The target is a MoaD/ThiS family protein from the Terrabacteria group.

Target sequence: MNVRVYATLRPIVGGKEAQLTTGAGDTFRQMIEEMITRWPELKREFFDSNGELRSNIHIFLNGRDVRYLGGLDTTIPENADVCIFPPVGGGMPR

Starting nanobody, numbered sequentially along the chain: QVQLVESGGGLVQPGRSLRLSCAASGYAVSSYAMAWYRQAPGKQRELVASILTKGETYYADSVKGRFTISRDNGKNTVYLQMNSLKPEDTAVYYCNVLLGIYWGQGTQVTVSS

Predicted starting complex, target first:
Amino acid sequence: MNVRVYATLRPIVGGKEAQLTTGAGDTFRQMIEEMITRWPELKREFFDSNGELRSNIHIFLNGRDVRYLGGLDTTIPENADVCIFPPVGGGMPR
Amino acid sequence: QVQLVESGGGLVQPGRSLRLSCAASGYAVSSYAMAWYRQAPGKQRELVASILTKGETYYADSVKGRFTISRDNGKNTVYLQMNSLKPEDTAVYYCNVLLGIYWGQGTQVTVSS
């Protein structure tokens, strides 16, 4: 599937989108694992020093932050619209 | 409690091979993306190889074509086959879950004449 990435994530993945083998039926944890394997710098962008997903990084599934769903254990549906906002200030609009 | 024990390191001549083992207890290695990292003196720890839960593998450019990561779910063990070893491969090698932040002692690999 294609995942849209924003701001400081774009130079890391080399564009506006990451094309992944992870897709429908997989979890967001598997998506993150593929991304970090391909772009190791993303581990520090996504996770703090305690190994927890940074509170100011947002992974949206169809416009909803996955934290309000099953977190990283959320299953990716068919035709999912997925985007990721980095932990820079002001990244979460009102 | 999750535990990972690395073994198989040693002193070898350039061009030789080693196989590192990572025995896990407390969880199934098939349930997590697993990785080998290494840290040379004075350098930061770097990702060397990973194997995803679906079996896809990835390698750092410096080891691609020489190293192979694999998993034996029956033995609950992850391996790193290191062929054509170079002095630049000298480091402490660590096994971990890909997203892990806690490190064991690792296993020393030294490639020298």
């Amino acid at each position: 599937m294609n995942v849209r990435v924003y701001a400081t994530l774009r130079p890391i993945v080399g564009g506006k989108e990451a094309q992944l083998t992870t897709g429908a039926g997989d979890t967001f944890r598997q998506m993150i694992e593929e991304m970090i394997t391909r772009w190791p710098e993303l581990k520090r962008e996504f996770f703090d020093s305690n190994g927890e997903l940074r509170s100011n990084i947002h992974i949206f599934l169809n416009g909803r932050d996955v934290r309000y769903l099953g977190g990283l254990d959320t299953t990716i549906p068919e035709n999912a619209d997925v985007c990721i906002f980095p932990p820079v200030g002001g990244g979460m609009p009102r | 409690q999750v535990q990972l024990v690395e073994s198989g390191g040693g002193l070898v001549q350039p061009g030789r091979s080693l196989r590192l083992s990572c025995a896990a207890s407390g969880y199934a290695v098939s349930s997590y993306a697993m990785a080998w990292y290494r840290q040379a003196p004075g350098k930061q720890r770097e990702l060397v190889a990973s194997i995803l839960t679906k079996g896809e593998t990835y390698y750092a450019d410096s080891v691609k074509g020489r190293f192979t990561i694999s998993r034996d779910n029956g033995k609950n063990t992850v391996y790193l086959q290191m062929n054509s070893l170079k002095p630049e491969d000298t480091a402490v090698y660590y096994c971990n879950v890909l997203l892990g932040i806690y490190w064991g002692q690792g296993t020393q690999v030294t490639v020298s004449s």

Every structure here, and every effect of a mutation, is a computer prediction rather than a measurement.

Does mutating the binder from L to S at position 52, in CDR2, gain or lose predicted affinity?

Result: It loses a great deal. L52 rests against E33 and E34 on a target helix, and with serine the binder has no reliable placement. Even charged glutamates have carbon stems for a leucine to cover, and serine is probably too short and polar for that. The starting sequence remains the parent, the best design so far, from which each mutant is made and against which it is compared.

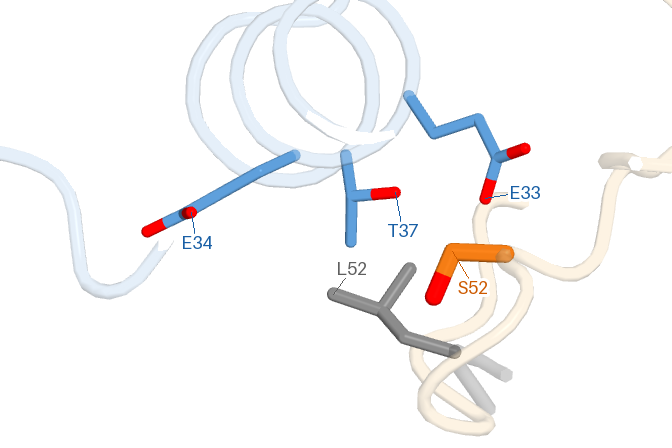
L to S at position 52, with the old side chain gray, the new one orange and target residues E33, E34 and T37 blue. Throughout, dashed lines are the polar contacts of just the one model drawn; the description keeps to bonds found in a majority of the models.

Is L to N at position 99, in CDR3, tolerated without loss of affinity?

Result: No, predicted affinity drops sharply. The binder's L99 lies against target E33 and F47, while the mutant finds no convincing fit. Asparagine is close to leucine in size, so the likely problem is a polar amide where the phenylalanine ring favors a greasy neighbor.

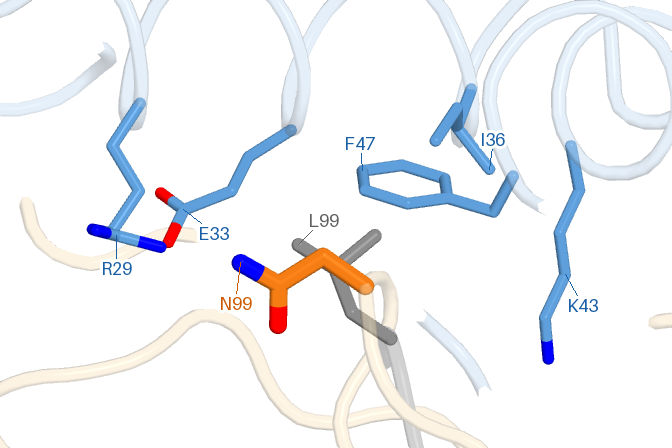
L to N at position 99, with target residues including E33, I36 and F47.

Gain, loss or no change from S to D at position 50, in CDR2?

Result: A large predicted loss. The binder's S50 hydrogen-bonds to target T37, and with aspartate the complex becomes uncertain. A bulkier, negative side chain may be hard to bury against a helix that already carries E33 and E34.

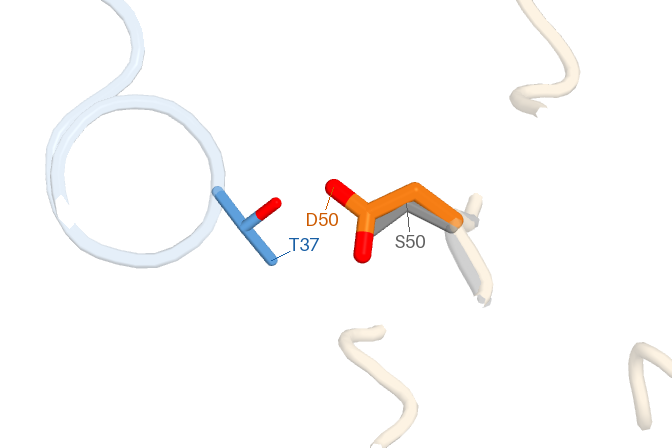
S to D at position 50 beside target T37, with the mutant laid onto the parent's pose.

Is L to R at position 52 enhancing, neutral or detrimental?

Result: Strongly detrimental to modelled affinity. Arginine might seem a natural partner for target E33 and E34, yet no dependable binding arrangement emerges. Together with the serine mutant, this suggests that the spot rewards leucine's nonpolar shape more than an opposite charge.

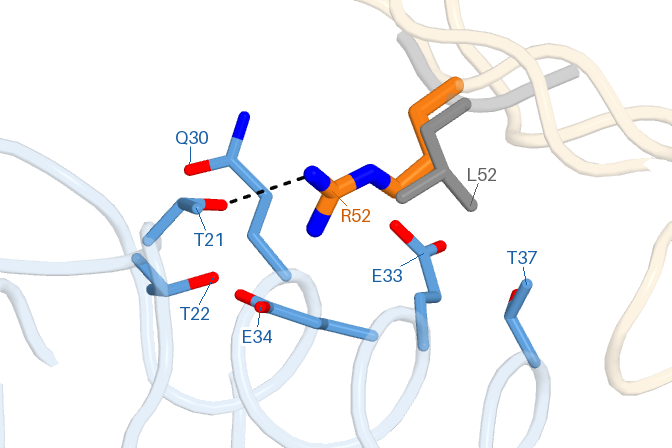
L to R at position 52, with target residues including Q30, E33, E34 and T37.

Does binding rise after S to T at position 31 together with T to Q at position 53?

Result: Yes, it is predicted to rise. Binder residue 31, in CDR1, has no steady contact before or after. In CDR2, T53 hydrogen-bonds to target Q30, whereas the longer Q53 lies against Q30 and reaches E33 with a hydrogen bond. That reach may help, but this mutant cannot separate the two mutations. Both pass into the new parent.

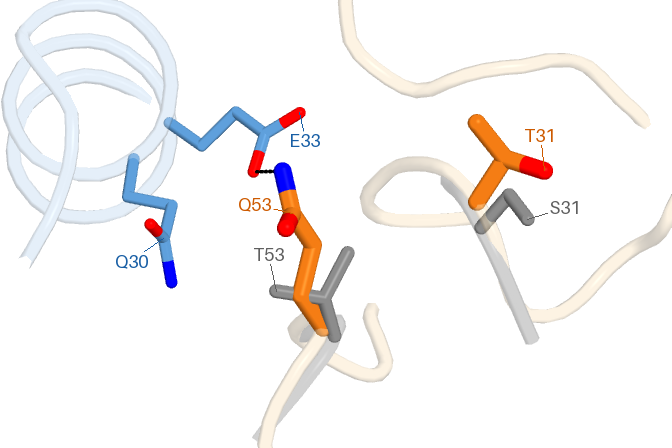
T to Q at position 53 and S to T at position 31, with target Q30 and E33.

Does A to T at position 28, in CDR1, gain or lose affinity relative to the parent?

Result: It loses predicted affinity. Neither residue steadily touches the target, but the parent's contact between binder Y32 and target R29 disappears. The branched threonine may act indirectly, by shifting the loop.

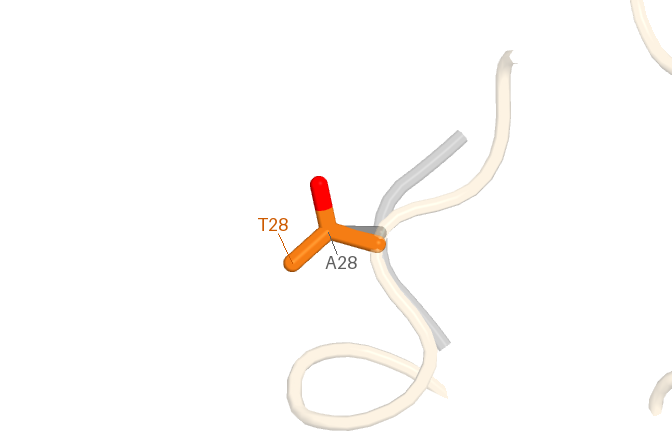
A to T at position 28, with no target residue close enough to draw.

Can the binder take Y to I at position 32 plus I to T at position 101 without losing affinity?

Result: No, computed affinity falls. In CDR1, Y32 leans on target R29, while I32 only grazes E33. In CDR3, I101 covers target N50 and G51, while T101 keeps only G51. The hydrogen bond from binder Q53 to target E33 also goes. Both replacements are smaller, and either could be responsible.

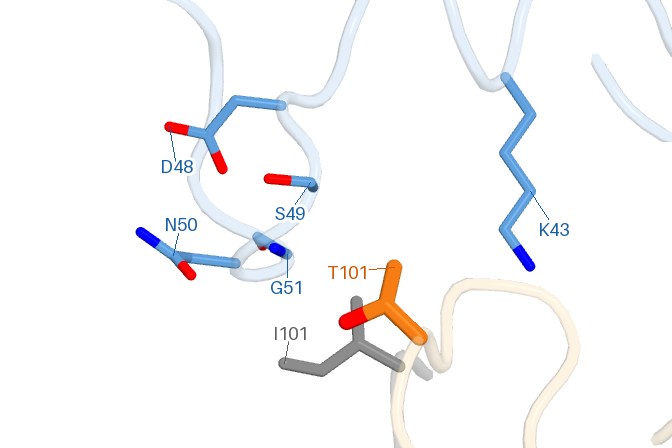
I to T at position 101, with target residues including S49, N50 and G51.

Gain, loss or no change from S to V at position 50 with L to F at position 99?

Result: A large loss of predicted affinity. In the parent, S50 bonds to target T37 and L99 meets target E33 and F47, but the mutant cannot be placed with confidence. Valine removes a hydroxyl and both mutations add bulk, so crowding at either site is plausible.

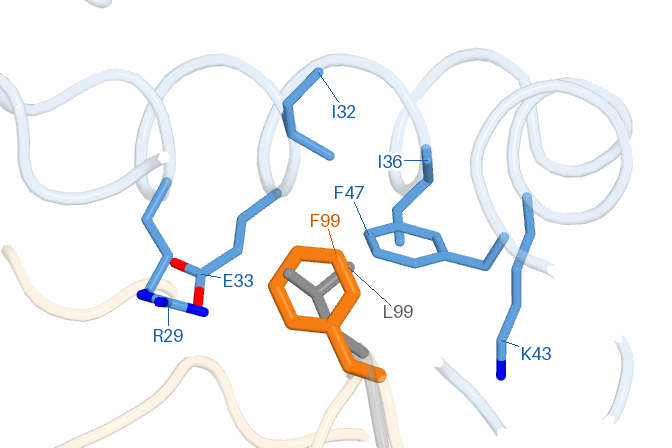
L to F at position 99, with target residues including I32, E33, I36 and F47.

How should we classify L to Y at position 98, in CDR3: enhancing, neutral or detrimental?

Result: Severely detrimental, by prediction. The binder's L98 nestles against target E33 and I36 while its backbone hydrogen-bonds to target K43. Tyrosine leaves no trustworthy fit, probably because its long, rigid ring needs more room than the helix allows.

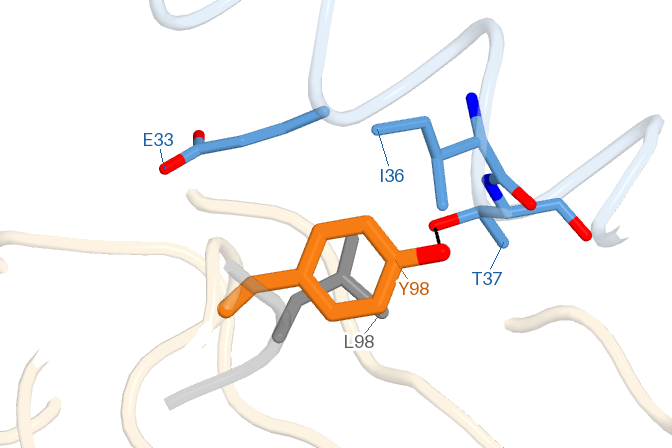
L to Y at position 98, with target E33, I36 and T37.

Does binding rise after S to G at position 50?

Result: Yes, modelled binding rises, and G50 joins the parent. Glycine gives up the hydrogen bond to target T37 and makes no steady contact itself, but binder L98 now touches T37. Removing the side chain may let the surfaces settle together, which would also fit the losses in mutants carrying the larger aspartate or valine here.

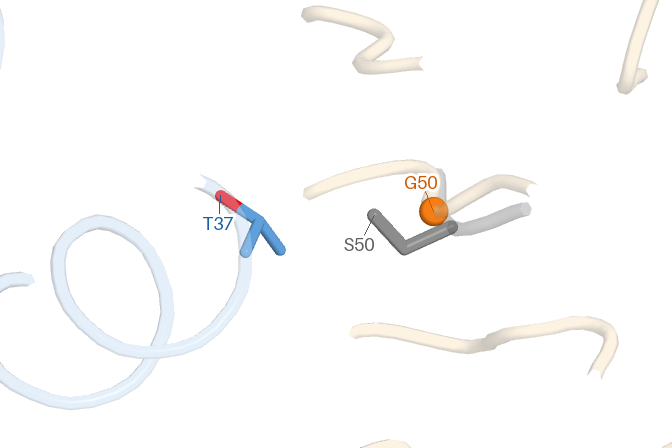
S to G at position 50, with target T37.

Is affinity gained or lost with Q to I at position 53?

Result: Predicted affinity is lost. This parent's Q53 rests on target Q30, whereas isoleucine merely brushes Q30 and E33. Binder Y32 also leaves target R29, and binder A33 loses its backbone hydrogen bond to target E33. A wholly nonpolar side chain seems ill suited to this polar patch and may unsettle neighboring CDR1.

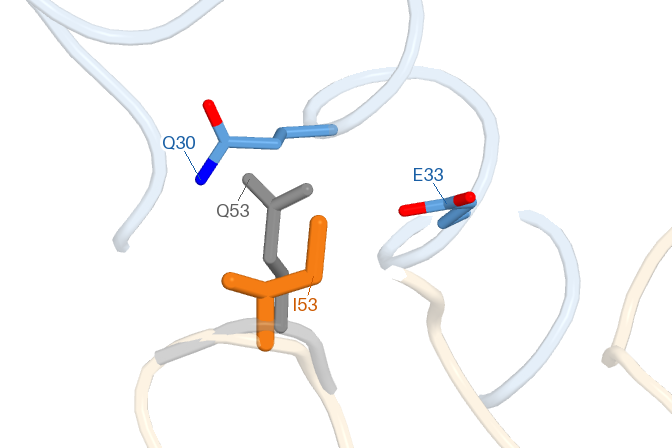
Q to I at position 53, with target Q30 and E33.

Is S to G at position 30, in CDR1, tolerated?

Result: Yes, and predicted affinity even improves, so G30 is carried forward. Neither serine nor glycine has a lasting contact with the target, so the contacts do not explain the gain. Glycine's backbone freedom may let the loop adopt a more suitable shape.

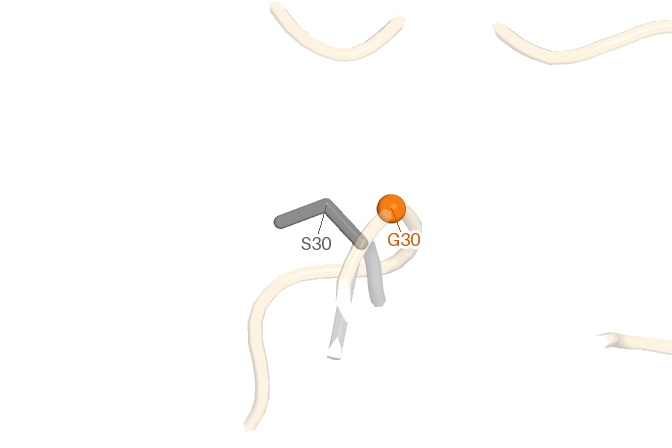
S to G at position 30, with no target residue near enough to show.

Gain, loss or no change from I to G at position 101?

Result: A predicted loss. Glycine gives up isoleucine's contact with target N50 and G51, and the backbones of binder L98 and G100 lose their hydrogen bonds to target K43. A new contact between binder L99 and target I32 does not compensate. I101 probably helps hold CDR3 in position.

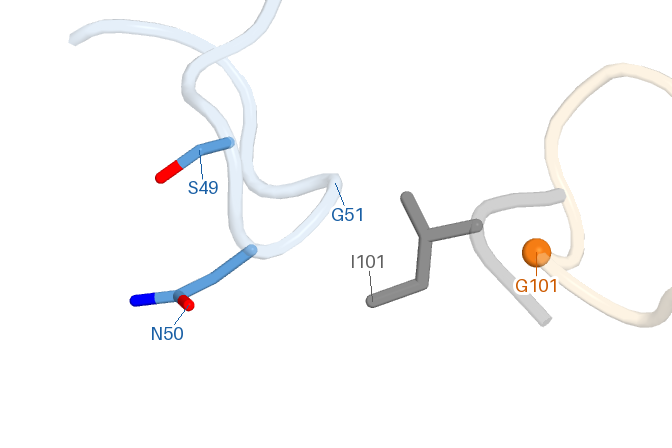
I to G at position 101, with target S49, N50 and G51.

Is G to S at position 100, in CDR3, enhancing, neutral or detrimental?

Result: Enhancing for computed affinity, and S100 enters the parent. Both residues make the same backbone hydrogen bond to target K43, so no new contact accounts for it. Serine is less flexible than glycine and may steady the loop in its bound shape.

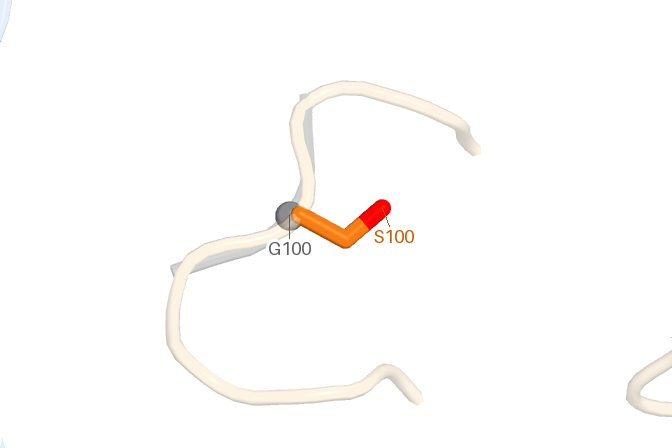
G to S at position 100, with no target residue close enough to draw.

Does binding rise after L to A at position 52 combined with L to F at position 99?

Result: No, it is predicted to fall steeply. The parent's L52 now sits against target E34 and T37, and its L99 against target E33 and F47. The mutant has no reliable binding position. Alanine may leave a gap and phenylalanine may crowd its site, though neither is tested alone.

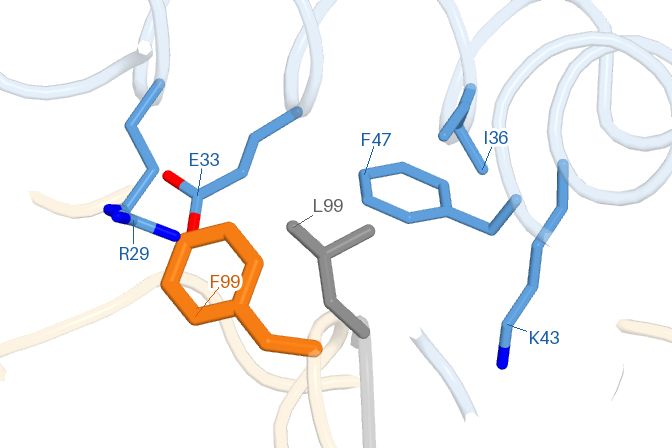
L to F at position 99, laid onto the parent's pose, with target residues including E33, I36 and F47.

Does Q to T at position 53, which restores the starting residue, gain or lose affinity?

Result: Neither, as predicted affinity is about the same, and the parent keeps Q53. In this background both residues hydrogen-bond to target Q30, which isoleucine's side chain cannot do. Polarity seems to matter more than length, a reason not to credit glutamine alone for the earlier gain at positions 31 and 53.

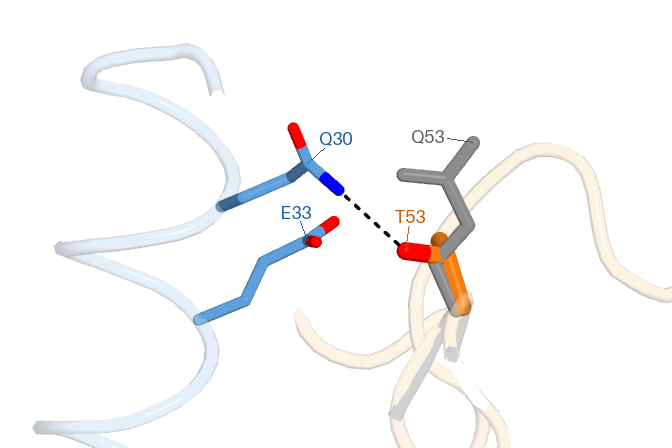
Q to T at position 53, with target Q30 and E33.

Is Y to W at position 32 tolerated without loss of affinity?

Result: No, modelled affinity falls a long way. Tyrosine lies against target R29, but tryptophan only skims R29 and E33, and an added contact between binder I101 and target G51 does not offset the change. The larger ring apparently cannot reproduce tyrosine's fit against the arginine.

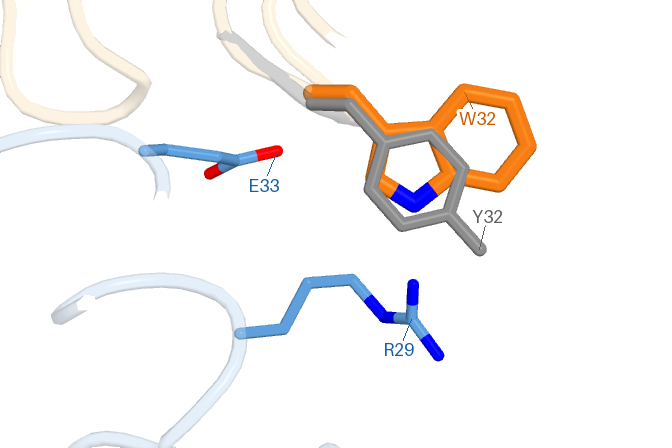
Y to W at position 32, with target R29 and E33.

The best design overall carries S to G at position 30, S to T at position 31, S to G at position 50, T to Q at position 53 and G to S at position 100. It is predicted to bind far better than the starting nanobody, with a confidently modelled interface.

Final sequence: QVQLVESGGGLVQPGRSLRLSCAASGYAVGTYAMAWYRQAPGKQRELVAGILQKGETYYADSVKGRFTISRDNGKNTVYLQMNSLKPEDTAVYYCNVLLSIYWGQGTQVTVSS

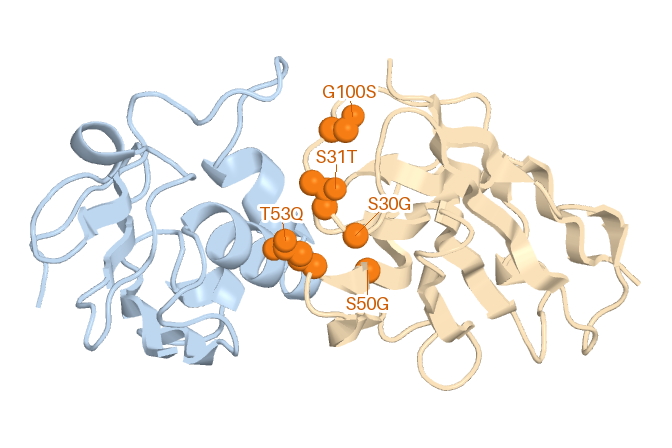
The whole final complex, with the target pale blue, the binder pale orange and side chains that differ from the start as orange spheres.

What does this target want from a binder? The predictions favor medium-sized nonpolar side chains against the target helix bearing E33, E34, I36 and T37, and against nearby F47. Leucines at binder positions 52, 98 and 99 fill that role, and every mutant that replaces one fares far worse. They are flanked by a tyrosine at 32 against target R29, a hydrogen-bonding glutamine or threonine at 53 for target Q30, and an isoleucine at 101 against target N50, which seems to keep the CDR3 backbone bonded to target K43.

The final model also has a salt bridge from binder K54 to target D26, and hydrogen bonds from binder E56 to target T21 and binder Y58 to target E34, though no mutant tests them. Away from direct side-chain contacts, the predictions favor alanine over threonine at binder position 28, glycine at 30 and 50, and serine at 100.

They argue against aspartate at 50, arginine at 52 despite the acidic surface, small or polar substitutes for the leucines, aromatic bulk at 98 and probably 99, tryptophan at 32, isoleucine at 53, and stripping away the side chain at 101.